The target was a DUF3299 domain-containing protein.

Target sequence: MRAALIIAMLAPLSAGAQQAISHRLMAQTFSLTDSNLQARIWSDQVPEMLKFRKYLQSTPGGADKPLVGVVYTTNFQIEAKQIVVSVISNNCANAGGVPHLLFCPTRVVSLSGEKLEVLGNIPDLLVTVSEADAPQNARKATVATYDPQTHQITFANVDGNERTELSQKVVVR

Starting minibinder: MKEELAKKILDKLYVFMIQFRSKEVDDNEIIIYAWYENQWYRLVIKNGKATVEESTEEDAEAAA

Backbone model:
Amino acid sequence: MRAALIIAMLAPLSAGAQQAISHRLMAQTFSLTDSNLQARIWSDQVPEMLKFRKYLQSTPGGADKPLVGVVYTTNFQIEAKQIVVSVISNNCANAGGVPHLLFCPTRVVSLSGEKLEVLGNIPDLLVTVSEADAPQNARKATVATYDPQTHQITFANVDGNERTELSQKVVVR
Amino acid sequence: MKEELAKKILDKLYVFMIQFRSKEVDDNEIIIYAWYENQWYRLVIKNGKATVEESTEEDAEAAA
């Protein structure tokens, strides 16, 4: 049984309707060799990712390349907690002939001070992949939406004005 | 040339900016299938050298 904070609404509030907030997942690199939030979120994946990068570094011109991983990520500030949505670009699966869509591992975590808690682990979220330099207004993206009334994060893929809701949901507290 | 193509694909793979799959053969050899400019490629990195050839989605899926 989930522990939930129940706030009783005794009357309609003139300014009280809380709206869902949608954020695009944006590509971000993170160091595989230094301490950082994304390396903590994906600590079990870092050794394999580092080994892959070292293969790439062995090629001519590769020795100077940084040892970084890539996530598609966003965050929500909820009271004193930061909720981080992180999709790692490693171990993704092909989504059946659509080159911009992959099934990728996704974690939703809560960060309060130094304490990190995994709230959800989605092994195969269907995400839109893009180049790291894609503009924030790119036509295709994956969005995460926080709904303060249900205390949930949901996901959708957008393509211009078209939106496809995904079935995965994560309860955040 | 094929060497130039391999370098371009490898540059994208340093930041995972393209769809790919990989299969580790041993400590000195890895095979990578990568989607680049509307084409699947098969890269082999062995002993610090990279080679590339055209491939297919079917081959890339089989490597998963």
């Amino acid at each position: 049984m989930r522990a939930a904070l129940i706030i009783a609404m005794l009357a309609p509030l003139s300014a009280g309707a809380q709206q869902a907030i949608s954020h695009r997942l944006m590509a971000q690199t993170f160091s595989l060799t230094d301490s950082n939030l994304q390396a903590r979120i994906w600590s079990d994946q870092v050794p394999e990712m580092l080994k892959f990068r070292k293969y790439l570094q062995s090629t001519p011109g590769g020795a100077d390349k940084p040892l970084v991983g890539v996530v598609y990520t966003t965050n929500f500030q909820i009271e004193a907690k930061q909720i981080v949505v992180s999709v790692i670009s490693n171990n993704c699966a092909n989504a059946g002939g659509v080159p911009h869509l992959l099934f990728c591992p996704t974690r939703v975590v809560s960060l309060s001070g130094e304490k990190l808690e995994v709230l959800g682990n989605i092994p195969d979220l269907l995400v839109t992949v893009s180049e790291a330099d894609a503009p924030q207004n790119a036509r295709k993206a994956t969005v995460a939406t926080y709904d303060p009334q249900t205390h949930q994060i949901t996901f959708a893929n957008v393509d211009g004005n078209e939106r496809t809701e995904l079935s995965q949901k994560v309860v955040v507290r | 040339m094929k060497e130039e193509l391999a370098k371009k694909i490898l540059d994208k793979l340093y930041v995972f900016m393209i769809q790919f799959r990989s299969k580790e053969v041993d400590d000195n050899e890895i095979i990578i299938y990568a989607w680049y400019e509307n084409q699947w490629y098969r890269l082999v990195i062995k002993n610090g050298k990279a080679t590339v050839e055209e491939s297919t989605e079917e081959d890339a899926e089989a490597a998963a």

All structures and changes in binding described here were computed, not measured.

## Step 1: Y14V/M17F/E24T/D26I

In the starting binder, Tyr14 lay against target Leu56, Gln57 and Lys65, and Met17 against target Glu131 and Ala132. Binder Glu24 formed a salt bridge with target Lys51 and, like the backbone of binder Asp26, hydrogen-bonded to target Tyr55.

In predicted binding, Y14V/M17F/E24T/D26I was a large setback from the start, which remained the incumbent. No reliable bound arrangement emerged. Losing both the tyrosine ring and the acidic partner for the lysine may have been too costly.

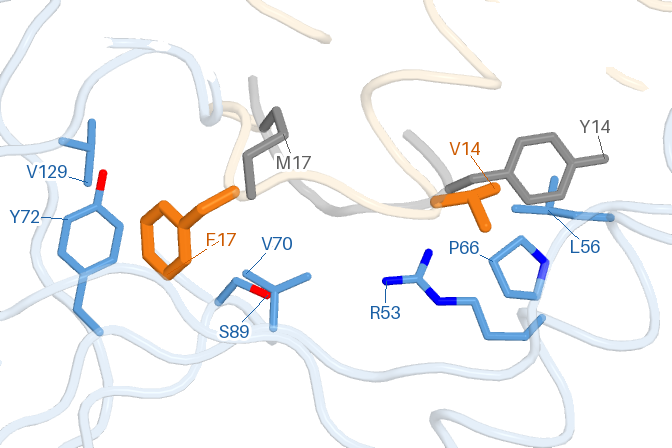
M17F and Y14V, with old side chains gray, new ones orange and target residues blue, including Arg53, Leu56 and Val129. Throughout, dashed lines are the polar contacts of just the one model drawn; the text counts only contacts that most of the models share.

## Step 2: S22Q/E24Q

Binder Ser22 rested on target Phe52, while Glu24, along the same binder strand, engaged target Lys51 and Tyr55. Predicted binding worsened with S22Q/E24Q, and the binder's placement became uncertain. Glutamine keeps roughly the shape of glutamate without its charge, so the lost salt bridge was a plausible cause, though extra bulk at position 22 could also have mattered.

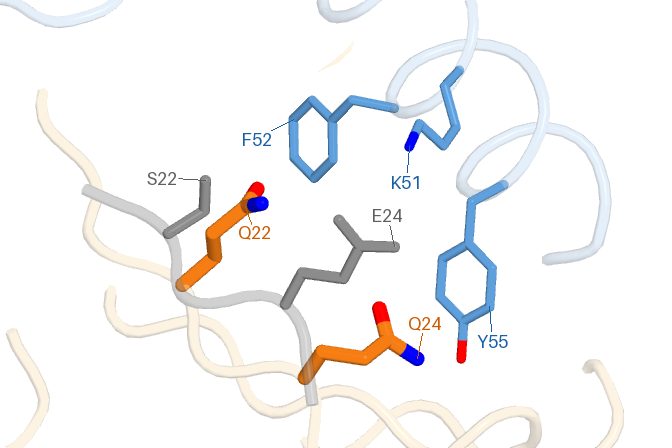
E24Q and S22Q beside target Lys51, Phe52 and Tyr55.

## Step 3: Y14I/M17I/E29D/E57K

This step replaced binder Tyr14, which packed on target Leu56 and hydrogen-bonded to its backbone, and binder Met17, next to target Glu131. It also changed binder Glu29, which grazed target Tyr55, and binder Glu57, a hydrogen-bond partner of target Asn94.

The variant's predicted affinity was far lower than the incumbent's, with no dependable model of the complex. Isoleucine has neither tyrosine's ring nor its hydroxyl, which may explain part of the loss.

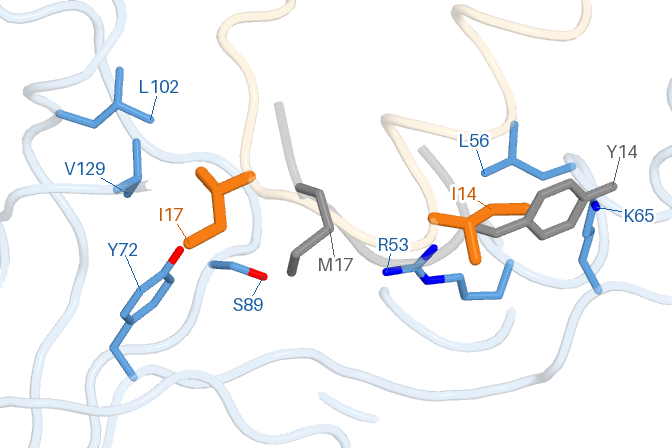
Y14I and M17I among target Arg53, Leu56, Lys65 and Val129.

## Step 4: F16I/D26I/N28I/I30Y

Binder Phe16 sat among target Met49, Phe52, Arg53, Val70, Ser89 and Asn90. Binder Asp26, Asn28 and Ile30 all met target Tyr55, the asparagine only faintly, and the isoleucine also touched target Phe52.

For computed binding, these replacements were a long way backward from the incumbent. The new contacts could not be established. A branched residue in the loop at 16, or a large ring at 30, might have fitted poorly.

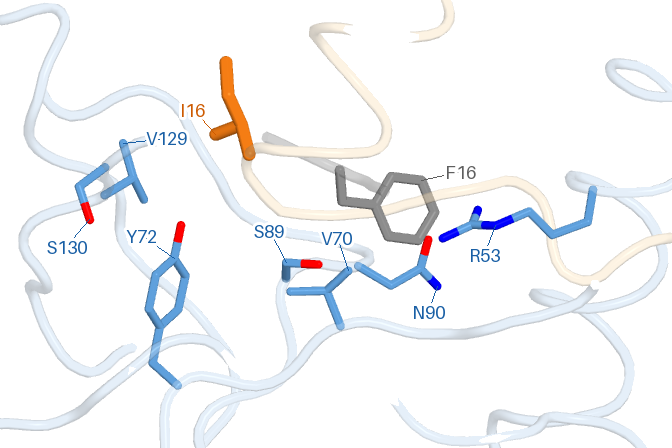
F16I overlaid on the earlier design's pose, near target Arg53, Val70, Ser89 and Asn90.

## Step 5: K12P/I32W

Lys12, in the binder's first helix, formed a salt bridge with target Glu131, and Ile32, in its second strand, packed against target Phe52. Modelled binding deteriorated sharply with K12P/I32W, leaving no convincing docked structure. Proline removes the charge and tends to break helices, while tryptophan could have crowded the phenylalanine. Either might have been enough.

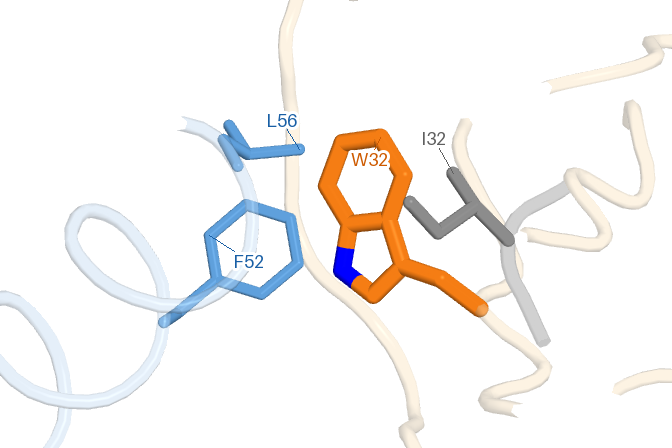
I32W with target Phe52 and Leu56.

## Step 6: F16D/I32Y/W35I/G48T

Binder Phe16 and Ile32 both contacted target Phe52. Binder Trp35 lay on target Pro99, and binder Gly48 skimmed target Ser58 to Pro60.

Expected affinity for this variant fell far below the incumbent's, and its position on the target was unresolved. Putting aspartate's charge in the partly hydrophobic site around position 16 was one likely penalty, although the other replacements could have added to it.

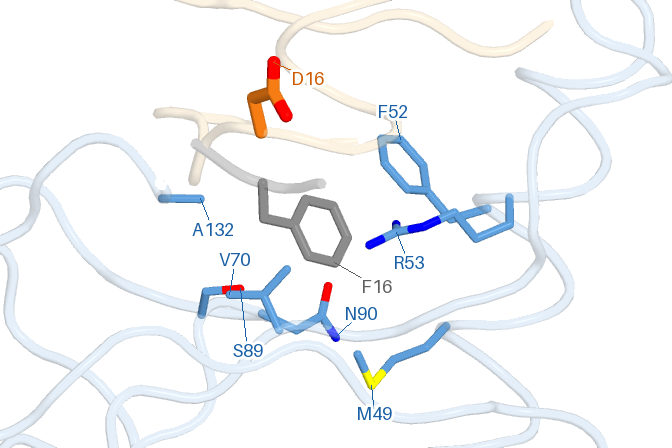
F16D superimposed on the earlier design's pose, with target Met49, Phe52, Arg53 and Val70.

## Step 7: L10V/F16A

Both replacements shortened binder side chains: Leu10, which touched target Thr59, and Phe16, with its broad contacts around target Phe52, Arg53 and Val70. In predicted binding, L10V/F16A was an improvement, and it became the incumbent.

Binder Val10 now met target Leu56. Binder Ala16 kept contact with target Val70 and gained a backbone hydrogen bond to target Ser89, while binder Met17 left target Glu131. The small alanine may have let the loop settle closer, though its effect was not separated from the valine's.

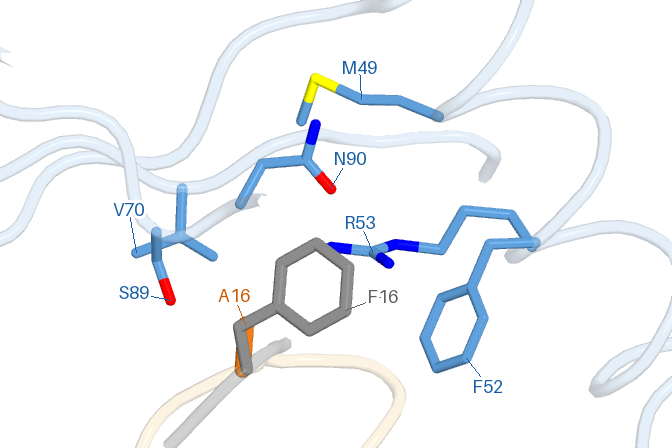
F16A amid target Met49, Phe52, Arg53, Val70, Ser89 and Asn90.

## Step 8: Q19I/S22F

In the incumbent, Gln19 hydrogen-bonded to the backbone of target Pro99 and packed against that residue and target Leu102. Binder Ser22 still touched target Phe52.

Binding was predicted to weaken with Q19I/S22F. Binder Ile19 retained only target Leu102, binder Phe22 lay on target Phe52, and binder Met17 regained target Glu131. The isoleucine side chain cannot hydrogen-bond, and the added hydrophobic surface apparently did not compensate.

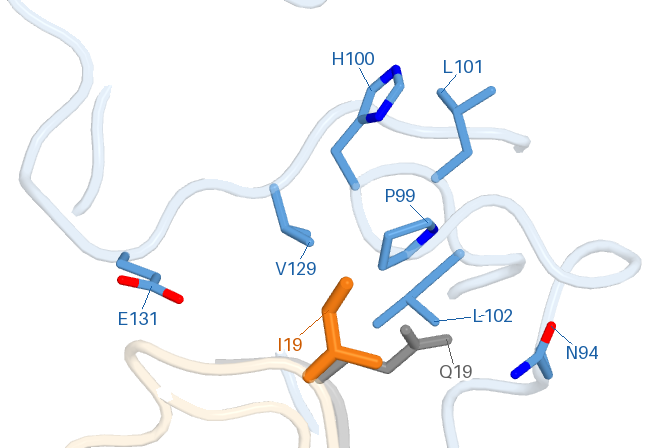
Q19I near target Asn94, Pro99 and Leu102.

## Step 9: K7E/V15Q/M17L/Q19S

Binder Lys7 had no lasting target contact. Binder Val15 brushed target Val70, against which binder Met17 now packed, and binder Gln19 reached target Pro99 and Leu102.

This variant's predicted affinity was far higher than the incumbent's, and all four replacements were carried forward. Binder Ser19 hydrogen-bonded to the backbones of target Cys92 and Asn94 and nestled against target Ala93 and Asn94. Binder Leu17 packed on target Ser130 and Glu131, while binder Gln15 made only glancing contact and Glu7 none that persisted. Elsewhere, binder Leu13 gained target Leu56, and binder Trp35 gained target Asn94. A short polar residue at 19 probably suited the exposed backbone of this target loop, but the gain belonged to the set as a whole.

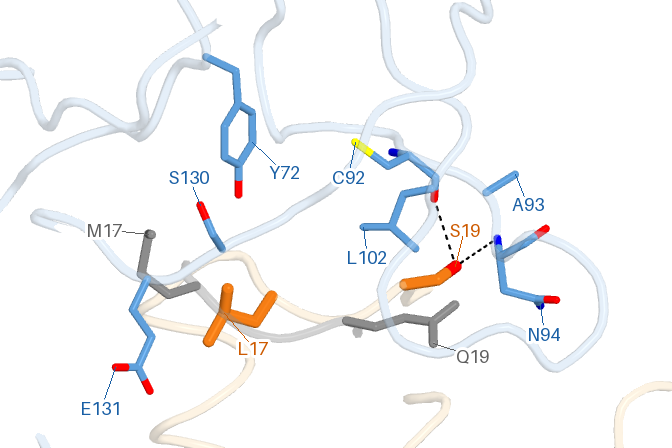
M17L and Q19S with target Cys92, Ala93, Asn94, Ser130 and Glu131.

## Step 10: A16M/W35S/I45Y/G48T

Binder Ala16 sat against target Val70 and Ser89, and binder Trp35 against target Asn94. Binder Ile45 covered target Leu56 and Thr59, with binder Gly48 at the edge of that patch.

In modelled binding, the combination was a major loss against the incumbent, and no trustworthy complex resulted. Larger residues at 45 and 48 may have crowded the target helix, while serine gave up the tryptophan's broad surface.

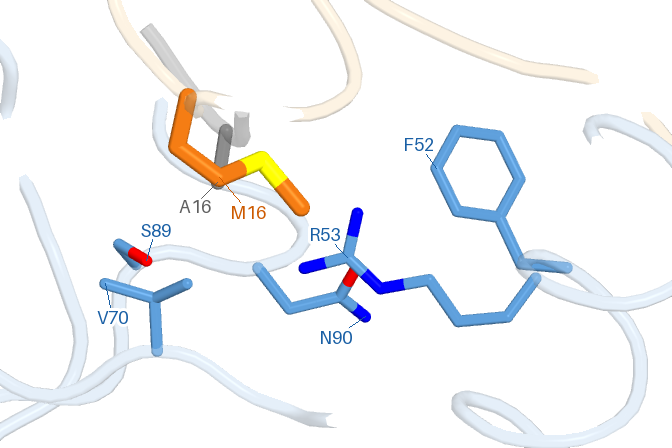
A16M beside target Phe52, Arg53, Val70 and Ser89.

## Step 11: E24D/D27N/E29K/A50G

Binder Glu24 held its salt bridge to target Lys51 and packed on target Tyr55. Binder Asp27 and Glu29 only skirted that area, as binder Ala50 did target Thr59.

Computed binding dropped steeply with these replacements, and the binder could not be placed reliably. Aspartate may have been too short to reach the lysine. The other changes also made the neighbourhood less negative and could have loosened a binder strand.

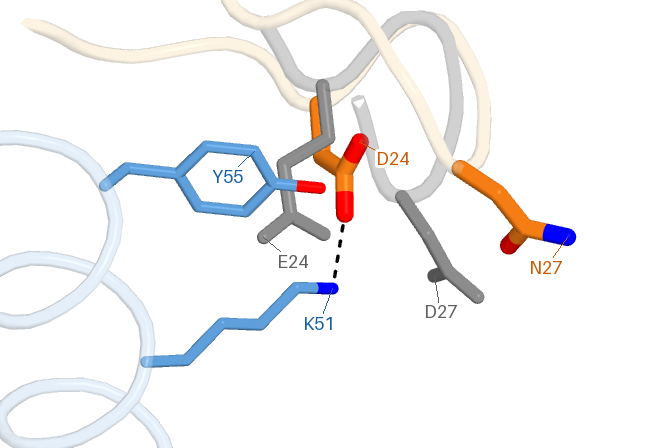
E24D and D27N with target Lys51 and Tyr55.

## Step 12: V10L/K49V

This step restored leucine at binder position 10, where valine touched target Leu56, and replaced binder Lys49, which had no stable target contact. The variant's predicted affinity was higher, making it the new incumbent.

Binder Leu10 returned to target Thr59. Binder Tyr14 left target Pro66 and hydrogen-bonded to target Thr59 and the backbone of target Gly62, while binder Asp11 lost its salt bridge to target Lys65. The tyrosine's new seating may have helped, or valine may have steadied the binder's fourth strand. The result also suggested that L10V had not driven the gain in step 7.

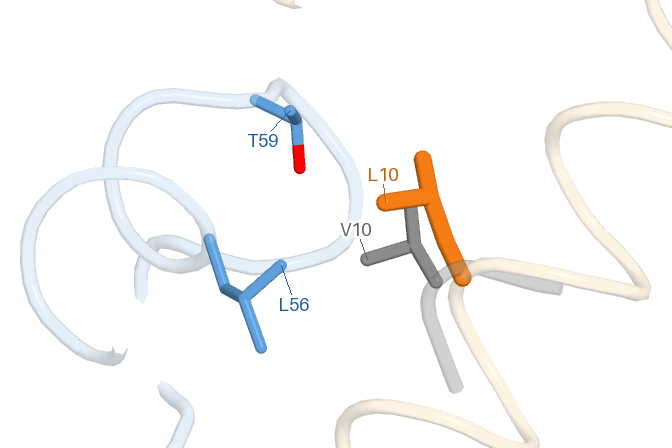
V10L next to target Leu56 and Thr59.

## Step 13: Y14R/W35F

Binder Tyr14 packed against target Leu56, Gly61, Gly62 and Lys65, with hydrogen bonds along that stretch. Binder Trp35 lay on target Asn94 and Gly96.

In predicted binding, Y14R/W35F was a large decline from the incumbent. Binder Arg14 still bonded to target Arg53 and Thr59 and reached the backbone of target Pro60, but lost the glycine contacts and the bond to the backbone of target Leu56. Binder Phe35 touched target Asn94 and Gly97, and binder Gln15, Leu17 and Ser19 each lost some packing. A flexible, charged chain was probably a poor substitute for the flat ring, though the smaller aromatic at 35 may have contributed.

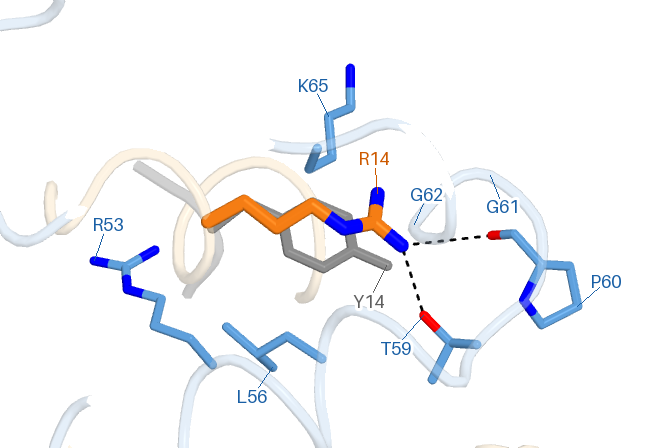
Y14R along target Arg53, Leu56, Thr59 to Gly62, and Lys65.

## Step 14: L13K/F20L/I32L/W35T

Binder Leu13 contacted target Leu56, binder Phe20 and Ile32 shared target Phe52, and binder Trp35 covered target Asn94 and Gly96. Predicted binding became much weaker with these replacements, and no clear binding mode remained. Adding a charge beside the target leucine while removing aromatic rings plausibly eroded the hydrophobic packing.

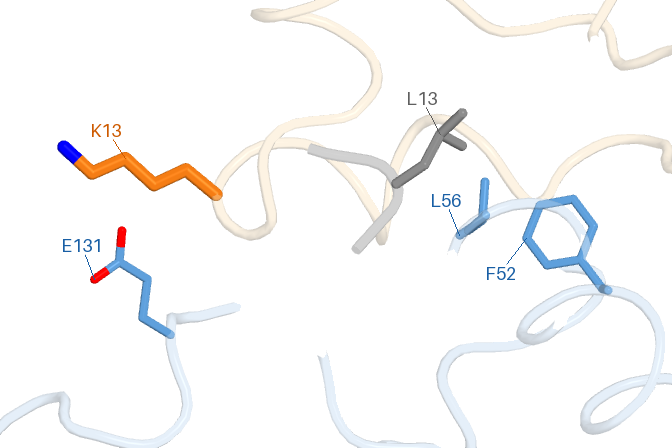
L13K laid onto the earlier design's pose, with target Phe52, Leu56 and Glu131.

## Step 15: Q15Y/E24L

Binder Gln15 rested on target Glu131, while binder Glu24 paired with target Lys51 and hydrogen-bonded to target Tyr55. The computed affinity of Q15Y/E24L was far below the incumbent's, with the bound geometry in doubt. Leucine could supply neither of glutamate's polar interactions, a likely cost whatever the tyrosine did.

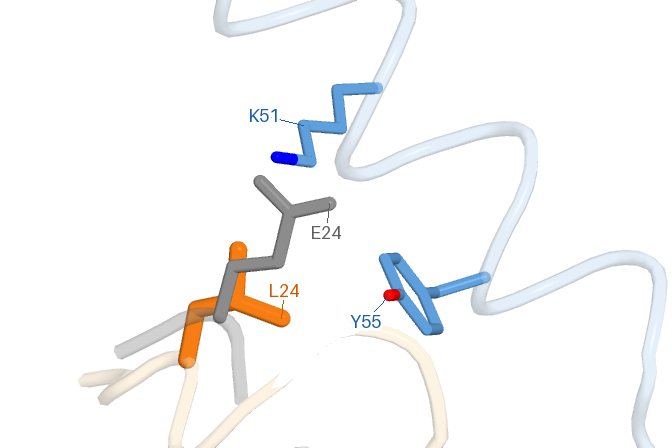
E24L beside target Lys51 and Tyr55.

## Step 16: E24L/A50I

Binder Glu24, the partner of target Lys51 and Tyr55, again became leucine, this time alongside a replacement of binder Ala50, which lightly touched target Thr59.

For expected binding, E24L/A50I was a severe setback from the incumbent, and it gave no credible complex. Seeing this with a different companion strengthened the case against leucine at 24, although it was never tested alone.

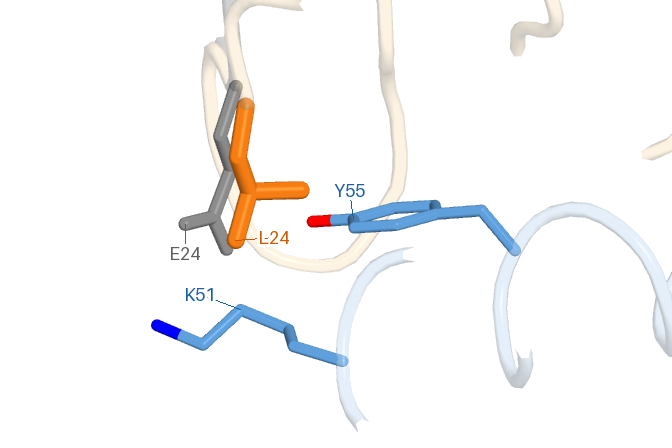
E24L overlaid on the earlier design's pose, with target Lys51 and Tyr55.

## Step 17: A16E/G48I

Binder Ala16 packed on target Val70 and bonded through its backbone to target Ser89, while binder Gly48 bordered target Ser58 to Pro60. Modelled binding worsened greatly with A16E/G48I, and the contacts could not be assigned. As with aspartate earlier, an acid may have been unwelcome at 16. Isoleucine could also have strained a loop that relied on glycine.

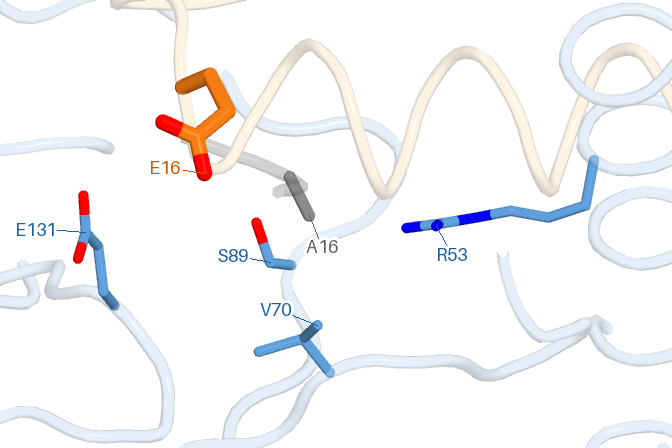
A16E placed on the earlier design's pose, near target Arg53, Val70, Ser89 and Glu131.

## The resulting design

The best design came from step 12 and was predicted to bind far better than the start, with a confidently modelled interface. It carried K7E/V15Q/F16A/M17L/Q19S/K49V, position 10 having returned to leucine.

Final sequence: MKEELAEKILDKLYQALISFRSKEVDDNEIIIYAWYENQWYRLVIKNGVATVEESTEEDAEAAA

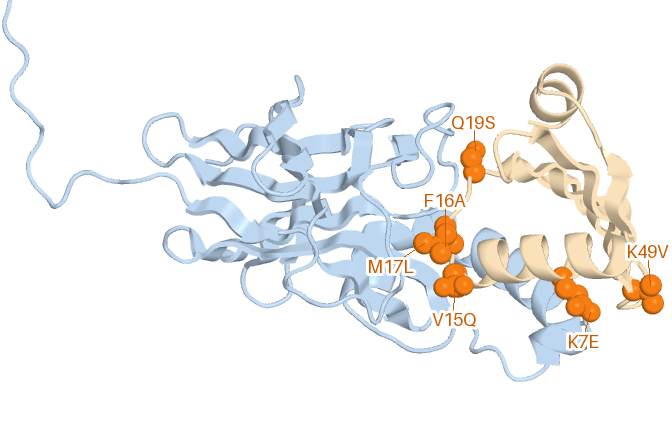
The whole final complex, with the target pale blue, the binder pale orange and side chains that differ from the start as orange spheres.

The predictions favored hydrophobic cover for target Phe52, Tyr55, Leu56 and Thr59, supplied by binder Leu10, Leu13, Phe20, Ile30, Ile32 and Ile45. Around that patch, they favored tyrosine's ring and hydroxyl at binder position 14 and a full-length glutamate at 24, facing target Lys51 and Tyr55. Along the target's loops, the preferred binder combination was a small alanine at 16, leucine at 17, a short hydrogen-bonding serine at 19 and tryptophan at 35.

Because replacements always came in groups, the cautions for single positions remained inferences. The predictions argued against replacing binder Tyr14, Glu24, Ile32, Trp35 or Gly48, putting an acid at 16 or a hydrophobic residue at 19, and introducing proline into the first helix.